Substitutions in an antibody Fv modelled against Dead end protein homolog 1

The target was the RRM domain of mouse Dead end protein homolog 1: CELTVDGLPLSLNRRALLLALQPFGPCLQETLLLPSPGSAPSQIALLKFSTHRAAAMAKKALVEGQSRLCGEQVAVEWLKP

The starting Fv, with each chain numbered sequentially, was: VH: QVQLVQSGAEVKKPGSSVKVSCKASGGSISKLVISWVRQAPGQGLEWMGWIYPKEGSTNYAQKFQGRVIITADESSNTAYMELNSLKSEDTAVYYCAKGAPKKTGGKTEYFITAFGIWGQGTMVTVSS VL: DIVLTQTPLSLPVSLGDQASISCRSSQSLLEKFQNLFRHWYLQKPGQSPKLLIYKASERFSGVPDRFSGSGSGTDFTLKISRVEAEDLGVYFCSQVFSVESLTFGAGTKLELK

This is the structural model for those sequences.
Amino acid sequence: CELTVDGLPLSLNRRALLLALQPFGPCLQETLLLPSPGSAPSQIALLKFSTHRAAAMAKKALVEGQSRLCGEQVAVEWLKP
Amino acid sequence: QVQLVQSGAEVKKPGSSVKVSCKASGGSISKLVISWVRQAPGQGLEWMGWIYPKEGSTNYAQKFQGRVIITADESSNTAYMELNSLKSEDTAVYYCAKGAPKKTGGKTEYFITAFGIWGQGTMVTVSS
Amino acid sequence: DIVLTQTPLSLPVSLGDQASISCRSSQSLLEKFQNLFRHWYLQKPGQSPKLLIYKASERFSGVPDRFSGSGSGTDFTLKISRVEAEDLGVYFCSQVFSVESLTFGAGTKLELK
């Protein structure tokens, strides 16, 4: 029940990320911001949800609403082992 | 190759502030993530925070939140670290540092948390 | 408080010895991300630290192949296959835990017996 959101700008703070995820707040258990080793300085967010269904709905909403995350194209993927 | 040159040593009284500079050459500071790391005499290293001037973004270690201000001036190509309300425990060498780009499979990756380039260090002594 | 515990704190060696330094974190990330943020530095007297190993096992530019690194779980290790005089100094591990949390170990002094 975990997602990664890569390519986030370093200027995006935790509050802005949580506002973008507000509809999923009841199911969002953990958020972690890590530096990303991408081609430009960026962040990766690790998101843990209480259920797979909540994670799937959040993934769809994040992909469809990429502009709400500072107008940048981000990559939203299932966290793979 | 980017080089980082820091301002000279300082002696400060408790309760005062210090502002250390870090001038970049060989590249624009706006494209660099500059971290600040300190080392008390005979002790280990302690990360204080970083700045990415291109986005106007900073992050500070929790220990220093509220006391440290990291800034950059693109016109002089210089980053600054200001530490307020100094105590004797703040006596240390202060370093600026950046991650080095690396190539992987023909592409350049930028890894900002592995500090490949360091300034020479600035000794700040806090004593009454 | 997140702590990286380095062992040993002092490592006396003869030139040509193998050396191993370990670092243990008090907090973990998910396994797939941990090694991305684990690094090793060498600081010689009077000098700034120098990066040796990043991403747990990648040698930085100019670092001889006698240096190697690995990591698993909460532990990561630096090994030197044959210590040379230029390798003496203090070794620091580091790990990132978030964009606001980067921790160094206390250091390991590699010194002649």
């Amino acid at each position: 029940c975990e997602l990664t959101v890569d390519g986030l700008p370093l200027s995006l703070n935790r509050r802005a990320l949580l506002l973008a995820l507000q509809p999923f707040g009841p199911c969002l258990q953990e958020t972690l911001l890590l530096p990303s080793p991408g081609s430009a300085p960026s962040q990766i967010a690790l998101l843990k949800f209480s259920t797979h269904r909540a994670a799937a709905m959040a993934k769809k909403a994040l992909v469809e609403g990429q502009s709400r995350l500072c107008g940048e194209q981000v990559a939203v993927e299932w966290l793979k082992p | 190759q980017v080089q980082l040159v820091q301002s000279g040593a300082e002696v400060k009284k408790p309760g005062s502030s210090v502002k250390v500079s870090c001038k970049a050459s060989g590249g624009s500071i706006s494209k660099l993530v500059i971290s600040w790391v300190r080392q008390a005499p005979g002790q280990g290293l302690e990360w204080m925070g970083w700045i990415y001037p291109k986005e106007g973004s900073t992050n500070y270690a929790q220990k220093f939140q509220g006391r440290v201000i990291i800034t950059a001036d693109e016109s002089s190509n210089t980053a600054y670290m200001e530490l307020n309300s100094l105590k004797s425990e703040d006596t240390a060498v202060y370093y600026c540092a950046k991650g080095a780009p690396k190539k992987t499979g023909g592409k350049t990756e930028y890894f900002i948390t592995a500090f490949g380039i360091w300034g020479q260090g600035t000794m700040v002594t806090v004593s009454s | 408080d997140i702590v990286l515990t380095q062992t040993p704190l002092s490592l006396p060696v003869s030139l040509g010895d193998q050396a191993s330094i370990s670092c243990r974190s008090s907090q973990s990330l998910l396994e797939k991300f941990q090694n991305l943020f684990r690094h090793w530095y060498l600081q010689k007297p009077g000098q700034s630290p120098k990066l040796l190993i990043y991403k747990a096992s990648e040698r930085f530019s100019g670092v001889p192949d006698r240096f190697s690194g690995s990591g698993s779980g909460t532990d990561f290790t630096l090994k030197i296959s044959r210590v040379e005089a230029e390798d003496l100094g203090v070794y620091f591990c580091s790990q990132v835990f978030s964009v606001e949390s980067l921790t160094f170990g206390a250091g390991t002094k590699l010194e002649l017996k």

All structures and effects described here were computed from predicted models of the interface, not measured.

The first mutant, heavy-chain Phe111Tyr with light-chain Phe97Leu, was predicted to impair binding relative to the starting design, which served as the baseline. Tyr111 lay against target Pro37 as the phenylalanine had, and light-chain position 97 only grazed the target with either residue. Heavy-chain Ser57 lost contact with target Leu10, but these small differences did not clearly explain the result.

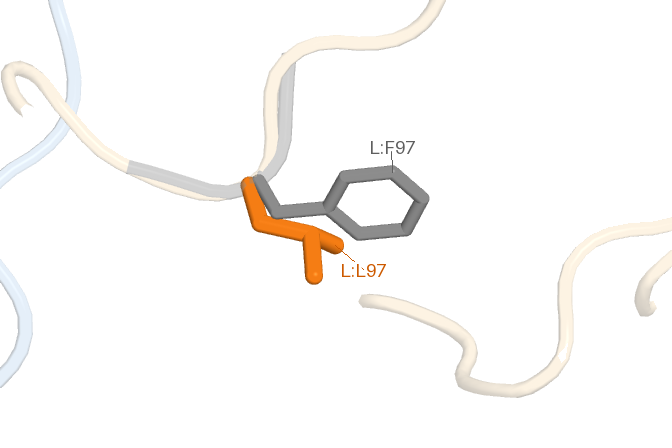
Light-chain Phe97Leu is shown with no target residue near enough to draw; in all close-ups the old side chain is gray, the new one orange and the target blue. Dashes in these pictures mark polar contacts in a single prediction; the description keeps to bonds found in a majority of the models.

Combining heavy-chain Tyr52Met and Ser57Val with light-chain Ser98Val was predicted to impair binding severely. In the baseline, Tyr52 rested on target Leu10 and Pro41, Ser57 met Leu10 and Ser11, and Ser98 was marginal. The mutant could not be placed reliably on the target, so its contacts could not be interpreted.

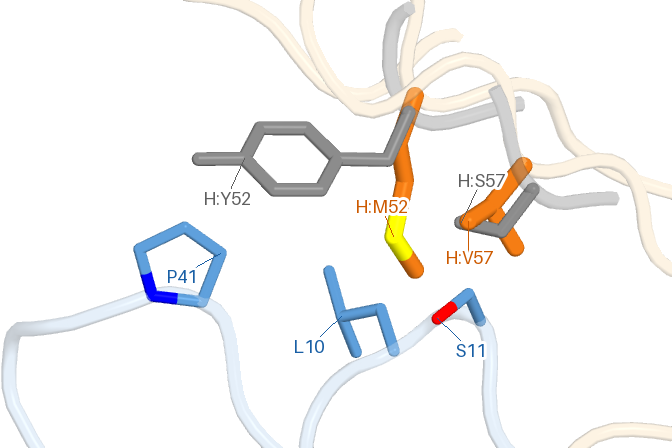
Heavy-chain Ser57Val and Tyr52Met are shown with target Leu10, Ser11 and Pro41.

Heavy-chain Tyr52Ser and Tyr110Trp, together with light-chain Leu30Met, impaired predicted binding. Ser52 hardly reached target Leu10 and lost Pro41, while nearby heavy-chain Glu55 lost its hydrogen bonds to the backbone of target Leu10 and Ser11. Trp110 gave up a backbone hydrogen bond to target Gly38 and packing on Pro41. Met30 preserved contact with target Leu79, so the heavy-chain losses seemed the likelier cause.

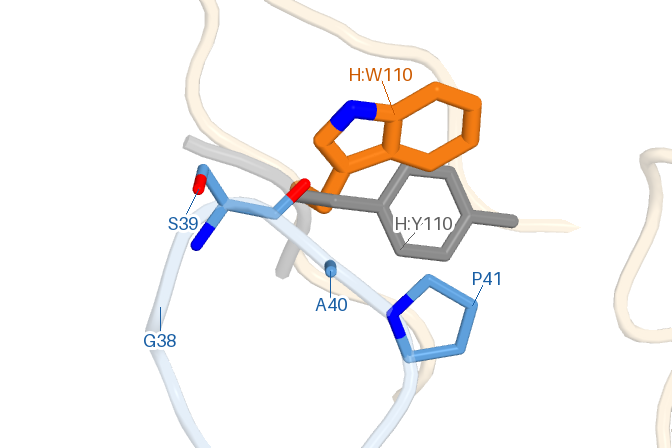
Heavy-chain Tyr110Trp is shown with target Gly38, Ser39, Ala40 and Pro41.

Binding was also predicted to suffer with heavy-chain Tyr52Leu and light-chain Phe33Tyr and Val99Leu. Each new residue kept its predecessor's partners, yet heavy-chain Glu55 and Ser57 no longer packed against target Leu10, and Glu55 lost Pro9. Leucine may have supported this corner less well than a flat aromatic ring, although the substitutions were not tested separately.

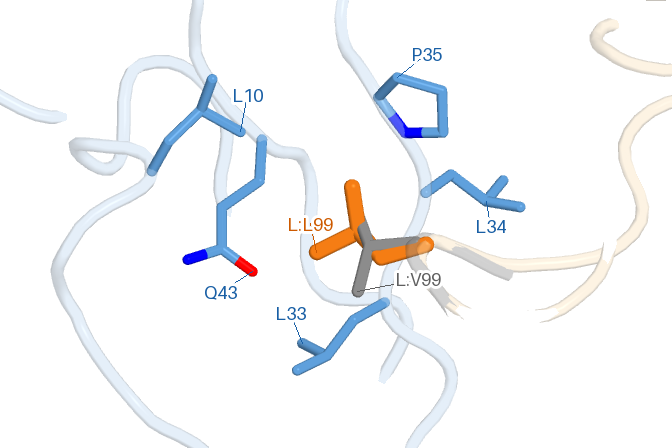
Light-chain Val99Leu is shown with target Leu10, Leu33, Leu34, Pro35 and Gln43.

The pairing of heavy-chain Thr113Leu with light-chain Phe37Tyr was predicted to improve binding. Leu113 replaced a partly polar side chain against target Pro35 with a wholly nonpolar one. Tyr37 retained the ring's contacts with target Leu34 and Pro35 and added a hydrogen bond to the Pro35 backbone, whose carbonyl can accept one from a hydroxyl. Either change could have helped, even though light-chain Phe33 lost target Ile44. Both were carried forward as the new baseline.

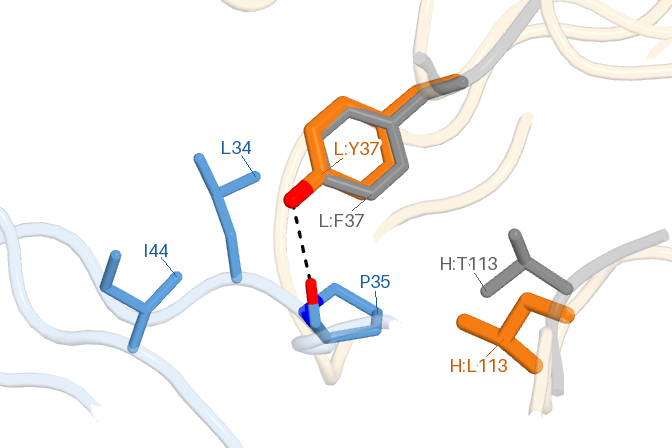
Light-chain Phe37Tyr and heavy-chain Thr113Leu are shown with target Leu34, Pro35 and Ile44.

Heavy-chain Ser57Asp with light-chain Val96Tyr was predicted to impair binding sharply. Asp57 gained contact with target Leu10 and a hydrogen bond to the Ser11 backbone, but heavy-chain Glu55 lost its own bonds to that loop. The neighbouring carboxylates may have competed for the same site. Tyr96 still touched target Pro35, though its ring may have crowded a space suited to valine.

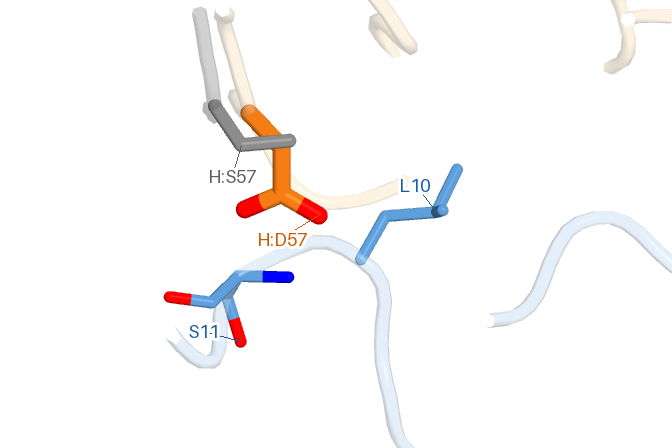
Heavy-chain Ser57Asp is shown with target Leu10 and Ser11.

A mutant carrying heavy-chain Ser57Phe and Leu113Ile and light-chain Phe33Met was predicted to bind less well than the baseline. Phe57 reached target Leu10 as well as Ser11, but heavy-chain Glu55 again lost its hydrogen bonds. Ile113 stayed on target Pro35. Where Phe33 had spanned target Leu34, Leu46 and Leu79, Met33 retained only Leu46, suggesting that a narrow side chain covered this hydrophobic face poorly.

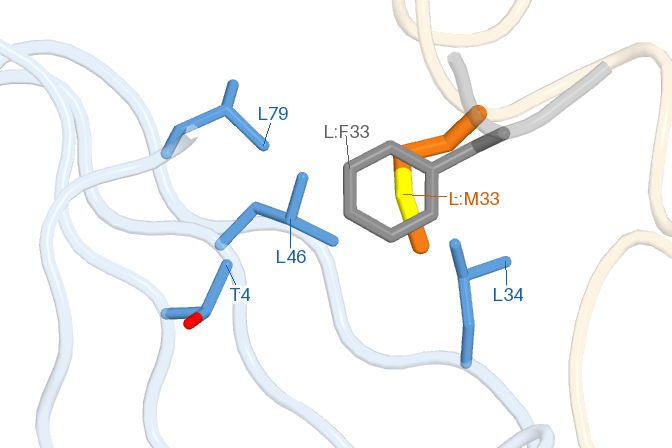
Light-chain Phe33Met is shown with target Thr4, Leu34, Leu46 and Leu79.

Light-chain Ser98Ala, Val99Ile and Glu100Gly left predicted binding essentially unchanged and were not retained. Position 98 remained peripheral. Ile99 kept the backbone hydrogen bond to target Leu33 and exchanged contact with Leu34 for Leu10. Gly100 removed a salt bridge to target Arg14, which evidently either contributed little or was compensated for.

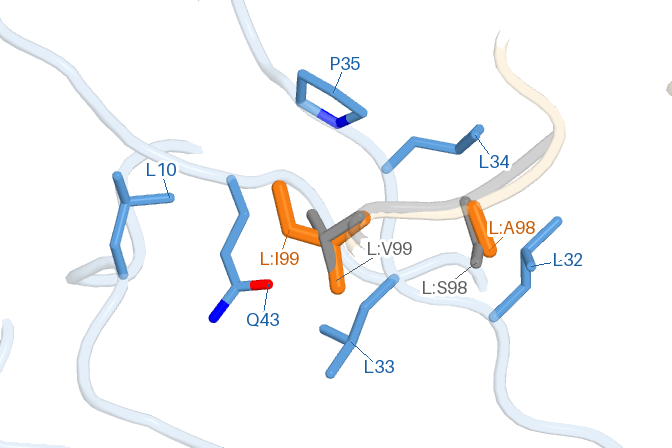
Light-chain Val99Ile and Ser98Ala are shown with target Leu10, Leu32 to Pro35 and Gln43.

Predicted binding was impaired by heavy-chain Val33Ile and Phe111Tyr combined with light-chain Phe97Thr. Ile33 still met target Pro41 and Thr97 remained marginal, but Tyr111 no longer held steadily against target Pro37. Light-chain Leu30 also lost target Leu79. Tyr111 had now appeared twice in weaker mutants, each time alongside a substitution of Phe97, so their effects could not be separated.

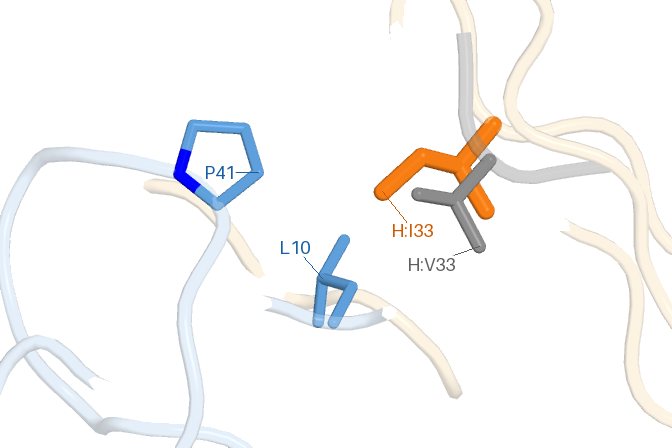
Heavy-chain Val33Ile is shown with target Leu10 and Pro41.

Heavy-chain Glu55Tyr and Ile112Thr with light-chain Phe33Pro were predicted to impair binding. Tyr55 touched only target Ser11 and lacked the glutamate's hydrogen bonds. Thr112 lost the isoleucine's packing on target Leu10, Pro35 and Pro41, and Pro33 made no stable contact with the leucines that phenylalanine had covered. Any of these polar or hydrophobic losses could have contributed.

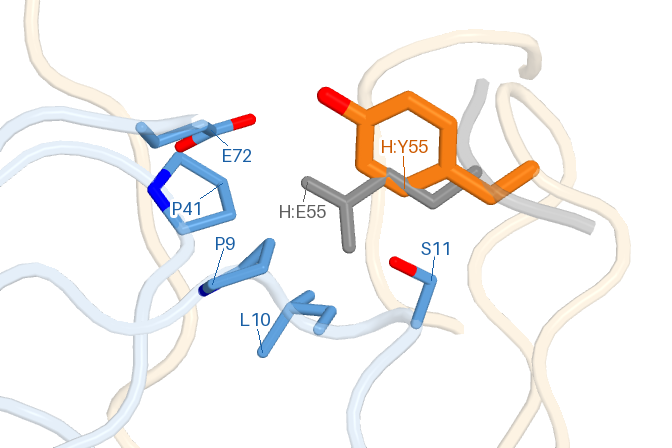
Heavy-chain Glu55Tyr is shown with target Pro9, Leu10, Ser11, Pro41 and Glu72.

Little change in binding was predicted for light-chain Lys32Glu with Val99Thr, and the baseline stood. Glu32 lost the lysine's contact with target Leu79 and its hydrogen bond to the Lys80 backbone. Thr99, similar in shape to valine, kept the backbone bond to target Leu33 and added a hydrogen bond to Gln43. The gain and the losses may have offset each other.

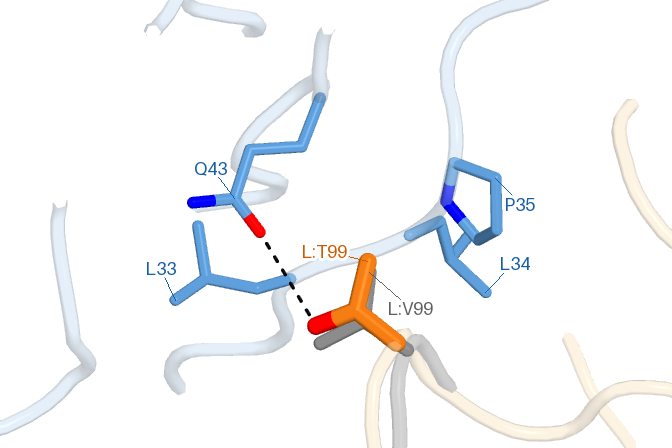
Light-chain Val99Thr is shown with target Leu33, Leu34, Pro35 and Gln43.

Heavy-chain Tyr52Phe with light-chain Ser98Gly was likewise neutral for predicted binding and was set aside. Phe52 lay against target Leu10 and Pro41 as tyrosine had, which suggested that the ring mattered more than the hydroxyl. Gly98, like serine, only skimmed the target strand.

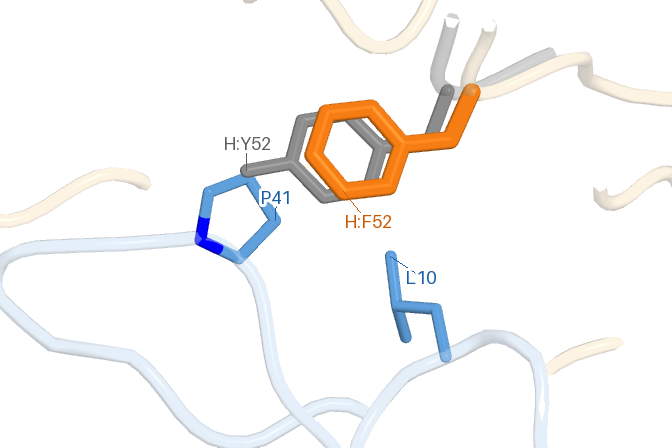
Heavy-chain Tyr52Phe is shown with target Leu10 and Pro41.

The combination of heavy-chain Val33Ala with light-chain Leu36Val and Tyr37His impaired predicted binding. Ala33 lost steady contact with target Pro41, and Val36 scarcely reached Pro37, on which leucine had rested. His37 still met target Leu34 and Pro35 but made no hydrogen bond to the Pro35 backbone. Each replacement was shorter than the original, and lost reach was a plausible common cause.

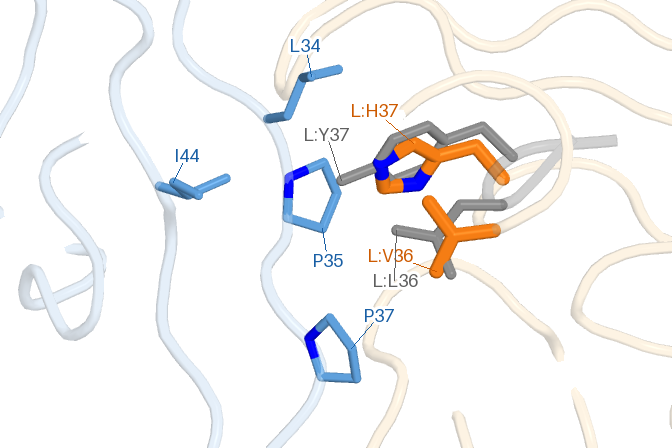
Light-chain Tyr37His and Leu36Val are shown with target Leu34, Pro35, Pro37 and Ile44.

Heavy-chain Glu55Asp and Ser57Gly with light-chain Ser98Gly had no appreciable effect on predicted binding, so the baseline was kept. Asp55 lost packing on target Pro9 and Leu10 but maintained the hydrogen bonds to the Leu10 and Ser11 backbone. Neither glycine made much contact. The carboxylate, a good partner for backbone amides, thus appeared more important than the length of its side chain.

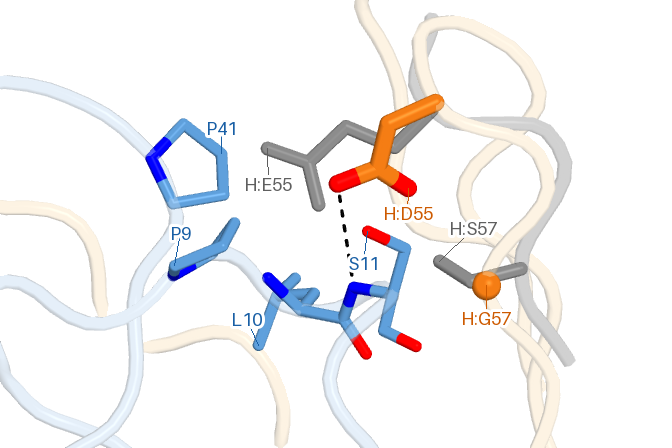
Heavy-chain Glu55Asp and Ser57Gly are shown with target Pro9, Leu10, Ser11 and Pro41.

Heavy-chain Ser57Ala and Tyr110Ile with light-chain Leu30Pro were predicted to improve binding. Ala57 touched target Leu10 in addition to Ser11 without displacing heavy-chain Glu55. Ile110 lost contact with target Ser39 but kept the backbone bond to Gly38. Pro30 added target Leu46 to its contact with Leu79, and light-chain Phe33 extended onto target Thr4 and Ile44, although light-chain Leu36 lost Pro37. Broader coverage of the target's strands may have accounted for the gain, but no substitution was isolated. All three entered the new baseline.

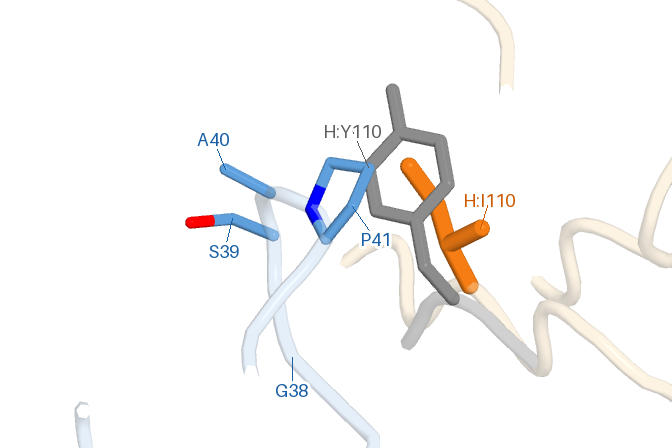
Heavy-chain Tyr110Ile is shown with target Gly38, Ser39, Ala40 and Pro41.

Predicted binding stayed about level with heavy-chain Tyr52Trp and Ile110Val and light-chain Phe97Met, which were not adopted. Trp52 preserved aromatic packing on target Leu10 and Pro41, though heavy-chain Glu55 and Ala57 stopped packing on Leu10. Met97 remained marginal. Val110 kept the bond to target Gly38, consistent with a position that acted mainly through its backbone.

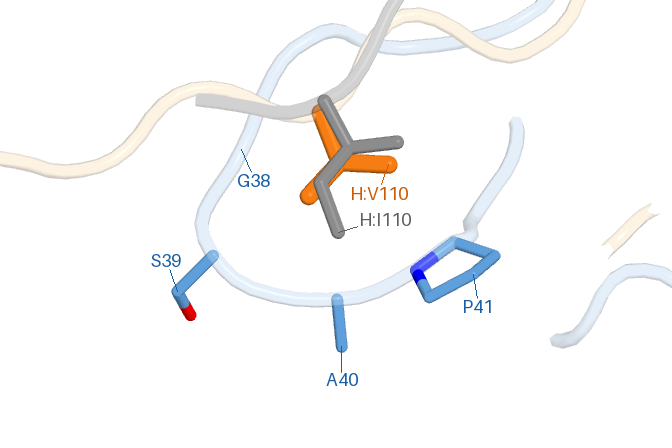
Heavy-chain Ile110Val is shown with target Gly38, Ser39, Ala40 and Pro41.

Heavy-chain Glu55Lys with light-chain Pro30Met and Val99Lys was predicted to impair binding. Lys55, unable to accept hydrogen bonds from backbone amides, left the target's Pro9 to Ser11 loop and merely brushed Glu72. Lys99 bonded to the target Leu10 backbone and met Gln43, but lost valine's backbone bond to Leu33 and its packing from Leu33 to Pro35. Met30 kept proline's partners, making the lysines the more probable cause.

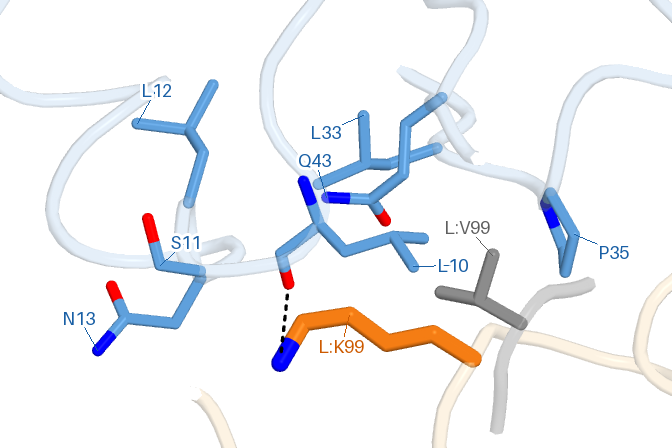
Light-chain Val99Lys is shown with target Leu10 to Asn13, Leu33, Pro35 and Gln43.

For heavy-chain Ala57Tyr with light-chain Phe97Tyr and Ser98Asp, the prediction was impaired binding. Tyr57 kept target Leu10 and Ser11 and reached Asn13, while Tyr97 stayed peripheral. Asp98, replacing a marginal serine, met target Leu33 and formed a salt bridge with Arg14. These added contacts did not explain the decline.

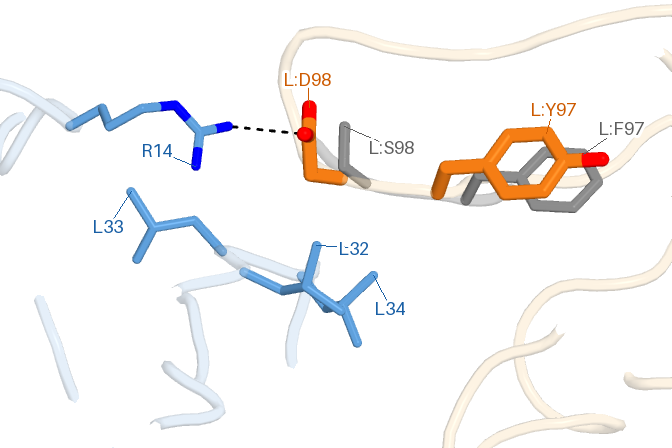
Light-chain Ser98Asp and Phe97Tyr are shown with target Arg14, Leu32, Leu33 and Leu34.

The best design carried heavy-chain Ser57Ala, Tyr110Ile and Thr113Leu and light-chain Leu30Pro and Phe37Tyr. It had a confidently modelled interface and was predicted to bind far better than the starting Fv. Its sequence was: VH: QVQLVQSGAEVKKPGSSVKVSCKASGGSISKLVISWVRQAPGQGLEWMGWIYPKEGATNYAQKFQGRVIITADESSNTAYMELNSLKSEDTAVYYCAKGAPKKTGGKTEIFILAFGIWGQGTMVTVSS VL: DIVLTQTPLSLPVSLGDQASISCRSSQSLPEKFQNLYRHWYLQKPGQSPKLLIYKASERFSGVPDRFSGSGSGTDFTLKISRVEAEDLGVYFCSQVFSVESLTFGAGTKLELK

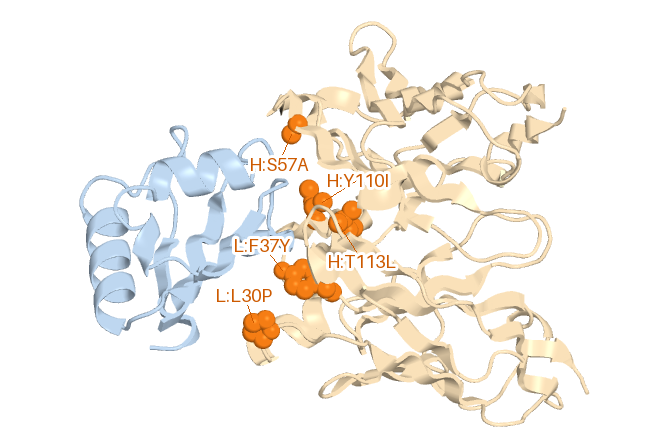
The whole final complex is shown with the target pale blue, the binder pale orange and side chains that differ from the start as orange spheres.

Overall, the predictions favored hydrophobic coverage of this target, anchored by hydrogen bonds to its backbone. Target Pro35 was central, surrounded by heavy-chain Ile112 and Leu113 and light-chain Val96, Val99 and Tyr37, with the tyrosine also bonding to its backbone. The strand face bearing Leu34, Ile44, Leu46 and Leu79 was best covered by light-chain Phe33 alongside Leu29 and Pro30. Light-chain position 99 suited a beta-branched residue that kept its backbone bond to target Leu33.

Around target Leu10, Ser11 and Pro41, the favored heavy-chain residues were valine at 33, an aromatic ring at 52 alongside Trp50, a carboxylate at 55 and a very small side chain at 57. Heavy-chain Phe111 covered target Pro37, while isoleucine or valine at 110 maintained the backbone bond to Gly38. Since substitutions were always combined, these preferences remained inferences. The predictions argued against bulk or charge at heavy-chain 57, lysine at heavy-chain 55 or light-chain 99, and shortening the side chains that met the target's prolines and leucines, and they showed no clear benefit from a salt bridge to target Arg14.